# Mutating a nanobody against ribosomal protein eL30

The target is large ribosomal subunit protein eL30 from Hadesarchaea archaeon.

Target sequence: MDMEKELARAMQTGKVVLGTDRSLKAVKRGEAKLVILASNCPEDVADDFKHYSKISELKVIHLDKNSRELGIICGVPFTVNVLAVIDPGDSAILSAVGSG

Starting nanobody, numbered sequentially: QVKLQESGGGLVQPGESLTLSCAVSVRSHEDYLMGWYRQAPGKQREMVASISEDGQAYYLDSVKGRFTVSRDNTKNTVKLQMNSLKPEDTAIYYCNALLKDGEYNRVYWGQGTQVTVSS

Computed backbone of the complex, before any changes:
Amino acid sequence: MDMEKELARAMQTGKVVLGTDRSLKAVKRGEAKLVILASNCPEDVADDFKHYSKISELKVIHLDKNSRELGIICGVPFTVNVLAVIDPGDSAILSAVGSG
Amino acid sequence: QVKLQESGGGLVQPGESLTLSCAVSVRSHEDYLMGWYRQAPGKQREMVASISEDGQAYYLDSVKGRFTVSRDNTKNTVKLQMNSLKPEDTAIYYCNALLKDGEYNRVYWGQGTQVTVSS
Repeated sequence: MDMEKELARAMQTGKVVLGTDRSLKAVKRGEAKLVILASNCPEDVADDFKHYSKISELKVIHLDKNSRELGIICGVPFTVNVLAVIDPGDSAILSAVGSG
Repeated sequence: QVKLQESGGGLVQPGESLTLSCAVSVRSHEDYLMGWYRQAPGKQREMVASISEDGQAYYLDSVKGRFTVSRDNTKNTVKLQMNSLKPEDTAIYYCNALLKDGEYNRVYWGQGTQVTVSS
């Protein structure tokens, strides 16, 4: 369960948008396959994404990492509340989430 | 493809200095942000310093005043001067580069260079 490693690989080889507004736009366009929320993502923001996961195939998960920690995982020096994976690239990030 | 290579790591005694260097094989002239991160065994990776293309630098509080990040855009290199090293600075140090690819953020990592400060 190396979500953090798979996210880093998606950041290098895939298509990932960072930030609430960019992520929501990708979701509304039907482009996003996975949304990851930081543990401290505001509830009203998280609820918007959870709504779309109920009416579509979109998966939405919380990591047990706050927005500063999620930024470090992504390799960026700023906080990340929300990100959306549009293309996993060479990562297995979609399989890691969906494995049951 | 963007490749990063760190160099300059090694074994030193407390209080000594090291200079880490990161060579970036990018032909892009566009803005990119460089960062230095470190990870000690059993610990979470942490950002040590970052520097924007225009030279604005940011530091982890525990290294302020001891570490200095700088960049030379003509040689596509970023350096981390580490002074007054302490055993707690022992870690693998990684450089990375953050670039824009259209609407996406793309991040490339180096392979890391070991810094060991003997106790």

Every structure and every gain, loss or tie described here is computed rather than measured.

## Step 1: L33I, L98F, V107Y

The nanobody's Leu33 (CDR1) rests on target Pro77, and Leu98 (CDR3) on target Val76 and Phe78. Its Val107 (CDR3) touches target Met11 and Gly75 and pairs backbones with Met11. What do L33I, L98F and V107Y do?

Prediction: They greatly destabilize the complex, and no reliable pose emerges. The aromatic rings may crowd the interface, but no single mutation can be blamed.

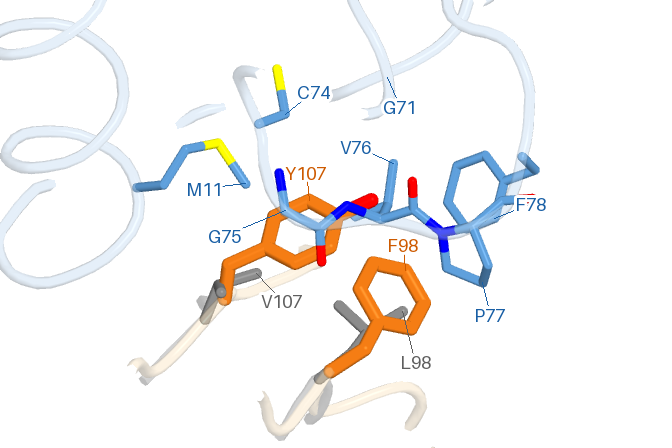
V107Y and L98F on the parent's pose near Met11, Gly75 and Phe78, with old side chains gray, new ones orange and target residues blue. The close-ups each come from a single predicted structure, whose polar contacts are dashed; the text goes by what most predictions agree on, which may be fewer bonds.

## Step 2: S50D, Y104I

Ser50 (CDR2) grazes target Pro77, while Tyr104 (CDR3) lies against the target's Lys15–Val17 strand. How do S50D and Y104I fare?

Prediction: The complex is strongly destabilized, with no dependable pose. Isoleucine may cover the strand poorly, or aspartate may be ill suited beside nonpolar proline.

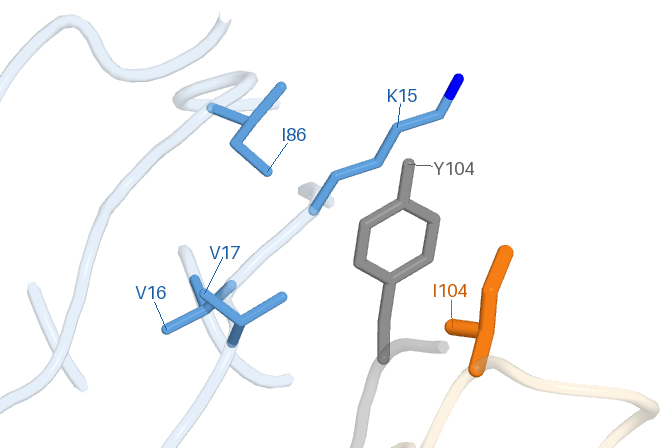
Y104I on the parent's pose, beside Lys15, Val16 and Val17.

## Step 3: L33M, L98F, Y108F

Leu33 and Leu98 cover the target's Val76–Phe78 loop, and Tyr108 (CDR3) touches target Gln12. What follows from L33M, L98F and Y108F?

Prediction: Stability is essentially unchanged, so the starting design remains the parent sequence. All three replacements keep the same partners, suggesting some latitude in nonpolar packing. Phe98 alone is therefore unlikely to explain step 1.

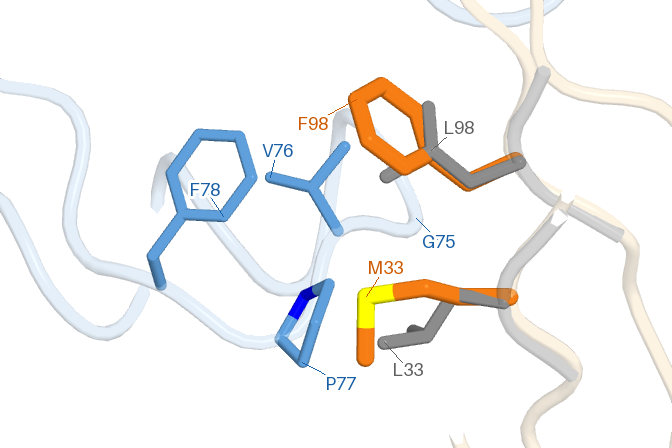
L98F and L33M beside Val76, Pro77 and Phe78.

## Step 4: V107I, Y108F

Val107 sits against target Met11 and Gly75, and Tyr108 against Gln12. What happens when V107I adds a carbon and Y108F removes a hydroxyl?

Prediction: The pair sharply destabilizes the complex, leaving the pose uncertain. Since Phe108 is tolerated in step 3, suspicion falls on Ile107, which may overfill a snug site.

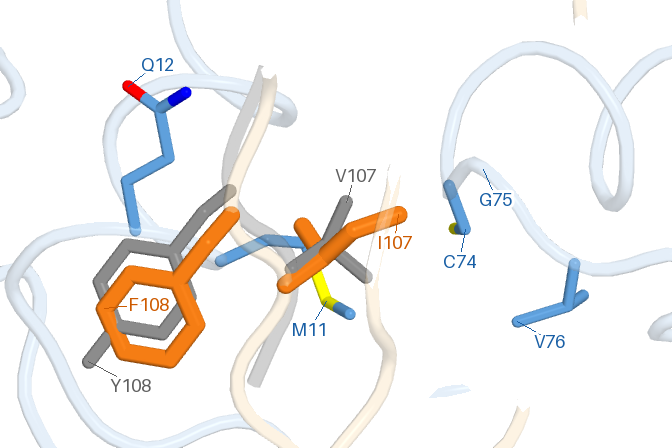
V107I and Y108F near Met11, Gln12 and Gly75.

## Step 5: Y104Q, V107I

Tyr104 covers target Lys15–Val17, and Val107 meets Met11 and Gly75. Where do Y104Q and V107I lead?

Prediction: Destabilization is severe, with no trustworthy pose. Ile107 is again suspect, though losing the tyrosine ring may contribute.

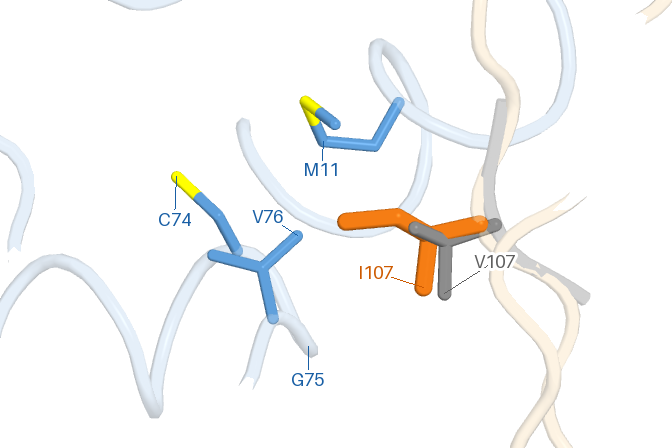
V107I on the parent's pose, near Met11 and Gly75.

## Step 6: Y58S, K100D

Tyr58 (CDR2) has no lasting target contact, and Lys100 (CDR3) lies near target Arg22, also positive. What is the effect of Y58S and K100D?

Prediction: They stabilize the complex, and this variant becomes the parent sequence. Asp100 forms a salt bridge with Arg22, while Ser58 makes no steady contact. Turning repulsion into attraction is the likely cause, though it is not tested alone. The nanobody also gains hydrogen bonds to the backbones of target Val76 and Leu18, but its Glu103 loses a salt bridge to target Arg29, and its Tyr104 leaves Val16 and Val17.

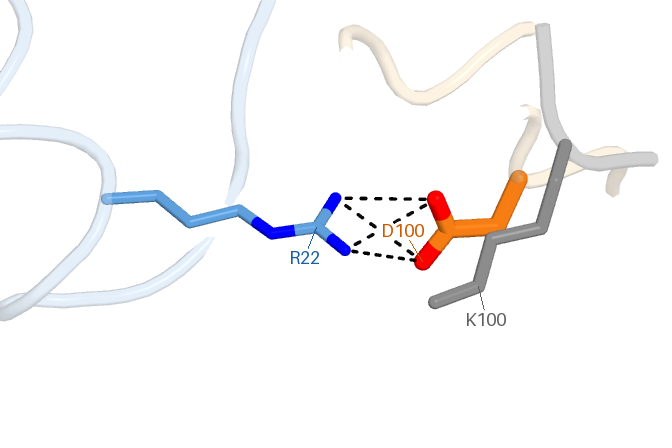
K100D beside Arg22.

## Step 7: S50A, N96D

Ser50 now rests on target Pro77, and Asn96 (CDR3) hydrogen-bonds to the backbone of target Gly75. How does the complex respond to S50A and N96D?

Prediction: It is heavily destabilized, and no clear pose is found. Aspartate lacks asparagine's hydrogen-bond donor, a plausible cause, although Ala50 may share responsibility.

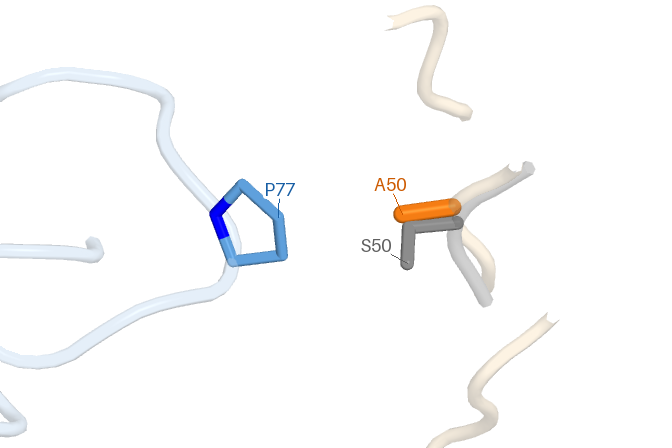
S50A beside Pro77.

## Step 8: H29F, L98F, N105S

His29 (CDR1) has no steady partner, and Leu98 touches target Val76 and Phe78. Asn105 (CDR3) pairs backbones with target Val16, rests on Leu18 and hydrogen-bonds to its backbone. What comes of H29F, L98F and N105S?

Prediction: The complex is stabilized, and all three enter the parent sequence. Phe98 keeps both partners, Ser105 gives up only the Leu18 hydrogen bond, and Phe29 makes no lasting contact. The larger ring at 98 may help, but it brings no net gain in step 3, so the credit is unresolved.

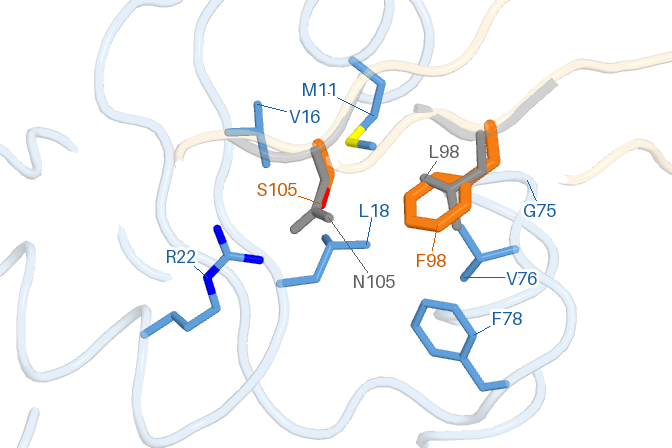
N105S and L98F near Val16, Leu18, Val76 and Phe78.

## Step 9: S105Y, Y108F

Ser105 meets target Val16 and Leu18, and Tyr108 touches Gln12. What should we expect of S105Y and Y108F?

Prediction: They markedly destabilize the complex. Phe108 keeps its contact, and Tyr105 additionally reaches target Val17, Arg22 and Phe78. However, the nanobody's Arg106 loses its hydrogen bonds to the backbones of target Gln12 and Gly14. The bulky ring may gain its contacts by displacing a neighbor.

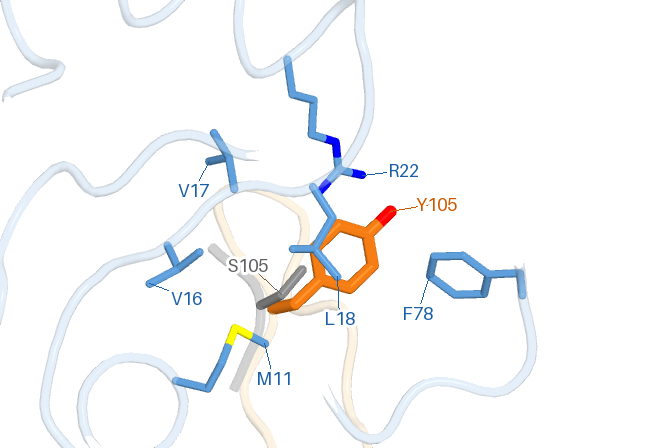
S105Y among Val17, Leu18, Arg22 and Phe78.

## Step 10: N96Y, F98L, E103T

Asn96 bonds to target Gly75, Phe98 covers Val76 and Phe78, and Glu103 (CDR3) brushes Val17 and Arg22. What do N96Y, F98L and E103T bring?

Prediction: The result is a large destabilization without a settled pose. Leu98 fits in earlier designs and Glu103 touches little, so the bulky replacement of Asn96 is the leading suspect.

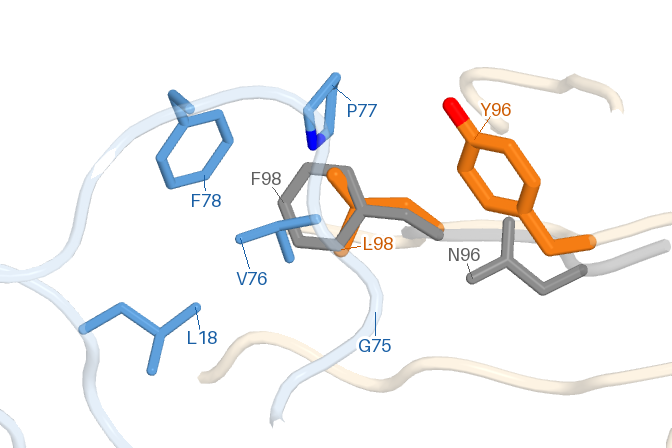
F98L and N96Y beside the Gly75–Phe78 loop.

## Step 11: F98K, S105L, V107L

Phe98 contacts target Val76 and Phe78, Ser105 contacts Val16 and Leu18, and Val107 contacts Met11 and Gly75. How do F98K, S105L and V107L play out?

Prediction: They strongly destabilize the complex, and the pose shifts. Lys98 abandons its nonpolar partners to hydrogen-bond with Gly75. Leu105 keeps its contacts, but Leu107 loses Gly75 and the backbone bond to Met11. Both the charge at 98 and the longer side chain at 107 may be at fault.

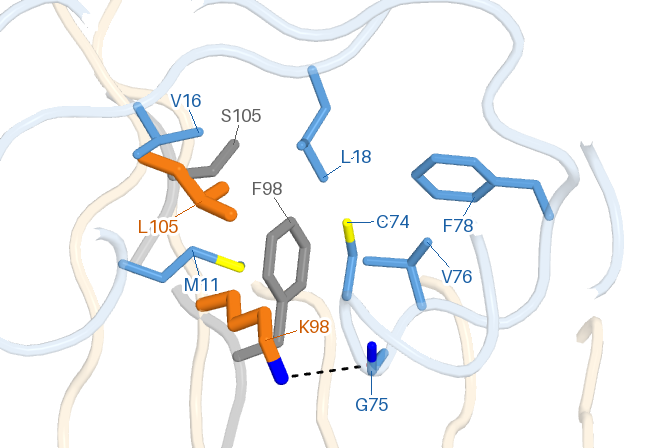
F98K and S105L near Leu18, Gly75 and Phe78.

## Step 12: N96Q, Y104Q

Asn96 bonds to target Gly75, and Tyr104 now lies on target Lys15 and Ile86. What if N96Q and Y104Q put glutamine at both?

Prediction: The complex is greatly destabilized, with no convincing pose. Gln96 retains an amide but may overreach, while Gln104 lacks a flat packing surface.

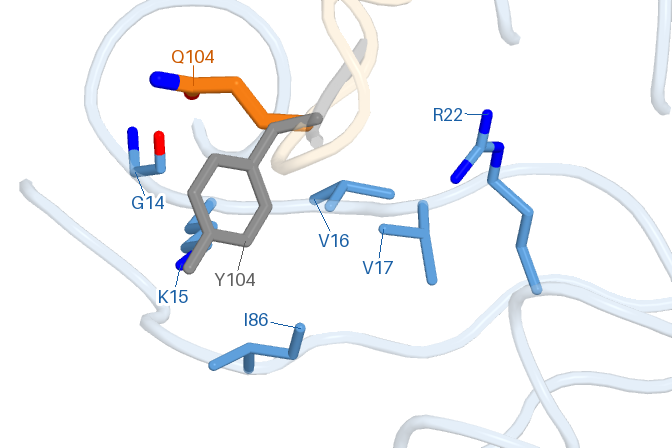
Y104Q near Lys15 and Ile86.

## Step 13: D100Y, G102P

Asp100 holds target Arg22 by a salt bridge, and Gly102 (CDR3) bonds to it through its backbone. What results from D100Y and G102P?

Prediction: Substantial destabilization follows. Pro102 preserves the hydrogen bond, but Tyr100 merely leans on Arg22, and Tyr104 loses target Ile86. The missing charge pair probably matters.

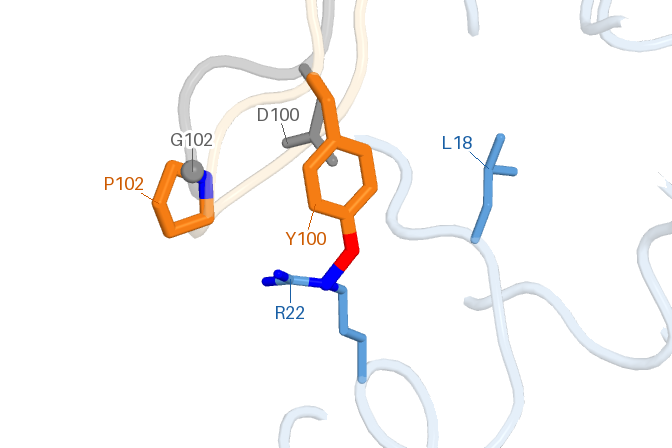
D100Y and G102P near Leu18 and Arg22.

## Step 14: N96G, G102A

Asn96 bonds to target Gly75, and Gly102 to target Arg22. How do N96G and G102A affect the complex?

Prediction: They destabilize it severely, and the pose becomes unreliable. Gly96 has no side chain to reach Gly75, a likely cost, though Ala102 cannot be cleared.

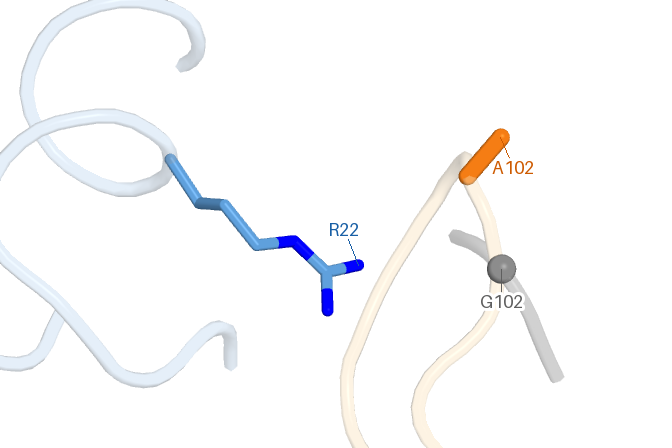
G102A beside Arg22.

## Step 15: L33T, G102P, S105A

Leu33 rests on target Pro77, Gly102 bonds to Arg22, and Ser105 meets Val16 and Leu18. What do L33T, G102P and S105A change?

Prediction: Stability stays about level, and the parent sequence stands. Thr33 only skims Pro77 and Pro102 loses Arg22, so those contacts appear dispensable. Ala105 keeps serine's contacts. Tolerance of Pro102 here points to D100Y as the trouble in step 13.

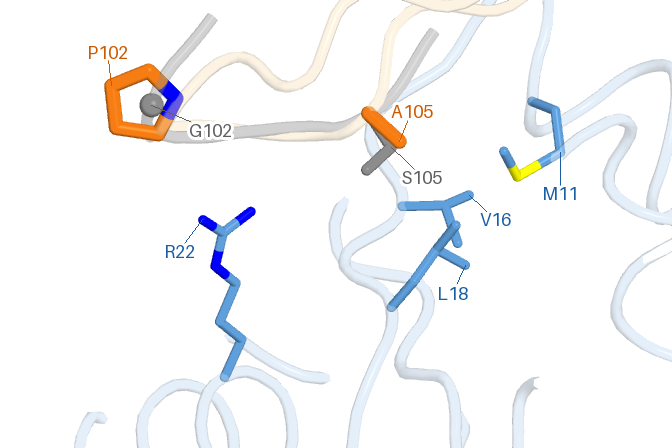
S105A and G102P near Val16, Leu18 and Arg22.

## Step 16: D100N, V107P

Asp100 pairs with target Arg22, and Val107 shares a backbone hydrogen bond with target Met11. What about D100N and V107P?

Prediction: The complex is sharply destabilized, with no credible pose. Asparagine removes the charge and proline lacks a backbone NH, so either could be responsible.

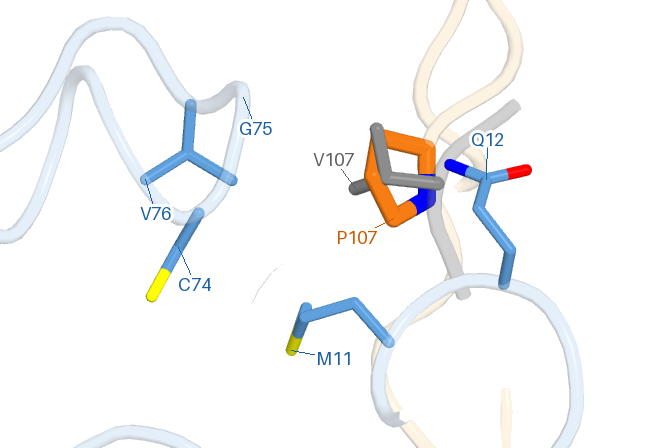
V107P near Met11, Gln12 and Gly75.

## What eL30 wants from a binder

The best design comes from step 8. It carries H29F, Y58S, L98F, K100D and N105S, and is predicted to form a far more stable complex than the start.

Final sequence: QVKLQESGGGLVQPGESLTLSCAVSVRSFEDYLMGWYRQAPGKQREMVASISEDGQASYLDSVKGRFTVSRDNTKNTVKLQMNSLKPEDTAIYYCNAFLDDGEYSRVYWGQGTQVTVSS

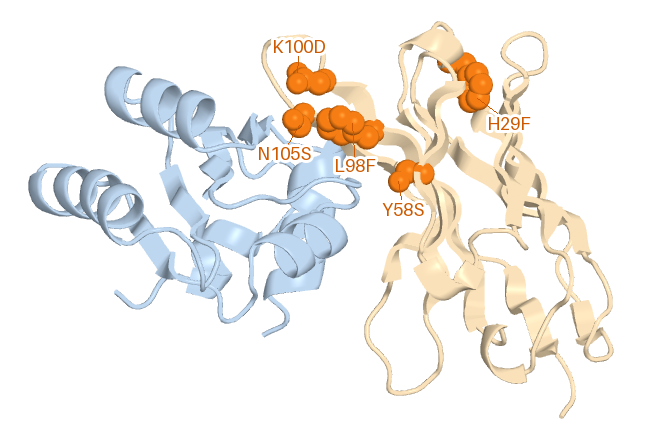
The final complex, with the target pale blue, the nanobody pale orange and its mutated side chains as orange spheres.

The predictions favor covering the target's Ile72–Phe78 stretch with the nanobody's framework residues Tyr37, Arg45 and Trp109, plus phenylalanine or leucine at 98. They also favor CDR3 hydrogen bonds to the target's backbone: Asn96 to Gly75, residue 105 to Val16, Arg106 to Gln12 and Gly14, and Val107 to Met11.

The preferred side chains are a negative one at 100, facing target Arg22, tyrosine at 104 and a small one at 105. Positions 33, 102 and 108 appear more forgiving.

The predictions argue against lysine at 98, bulk at 105, losing the charge at 100, and replacing Asn96, Tyr104 or Val107, even with close relatives. Because every step combines mutations, these individual preferences remain inferences.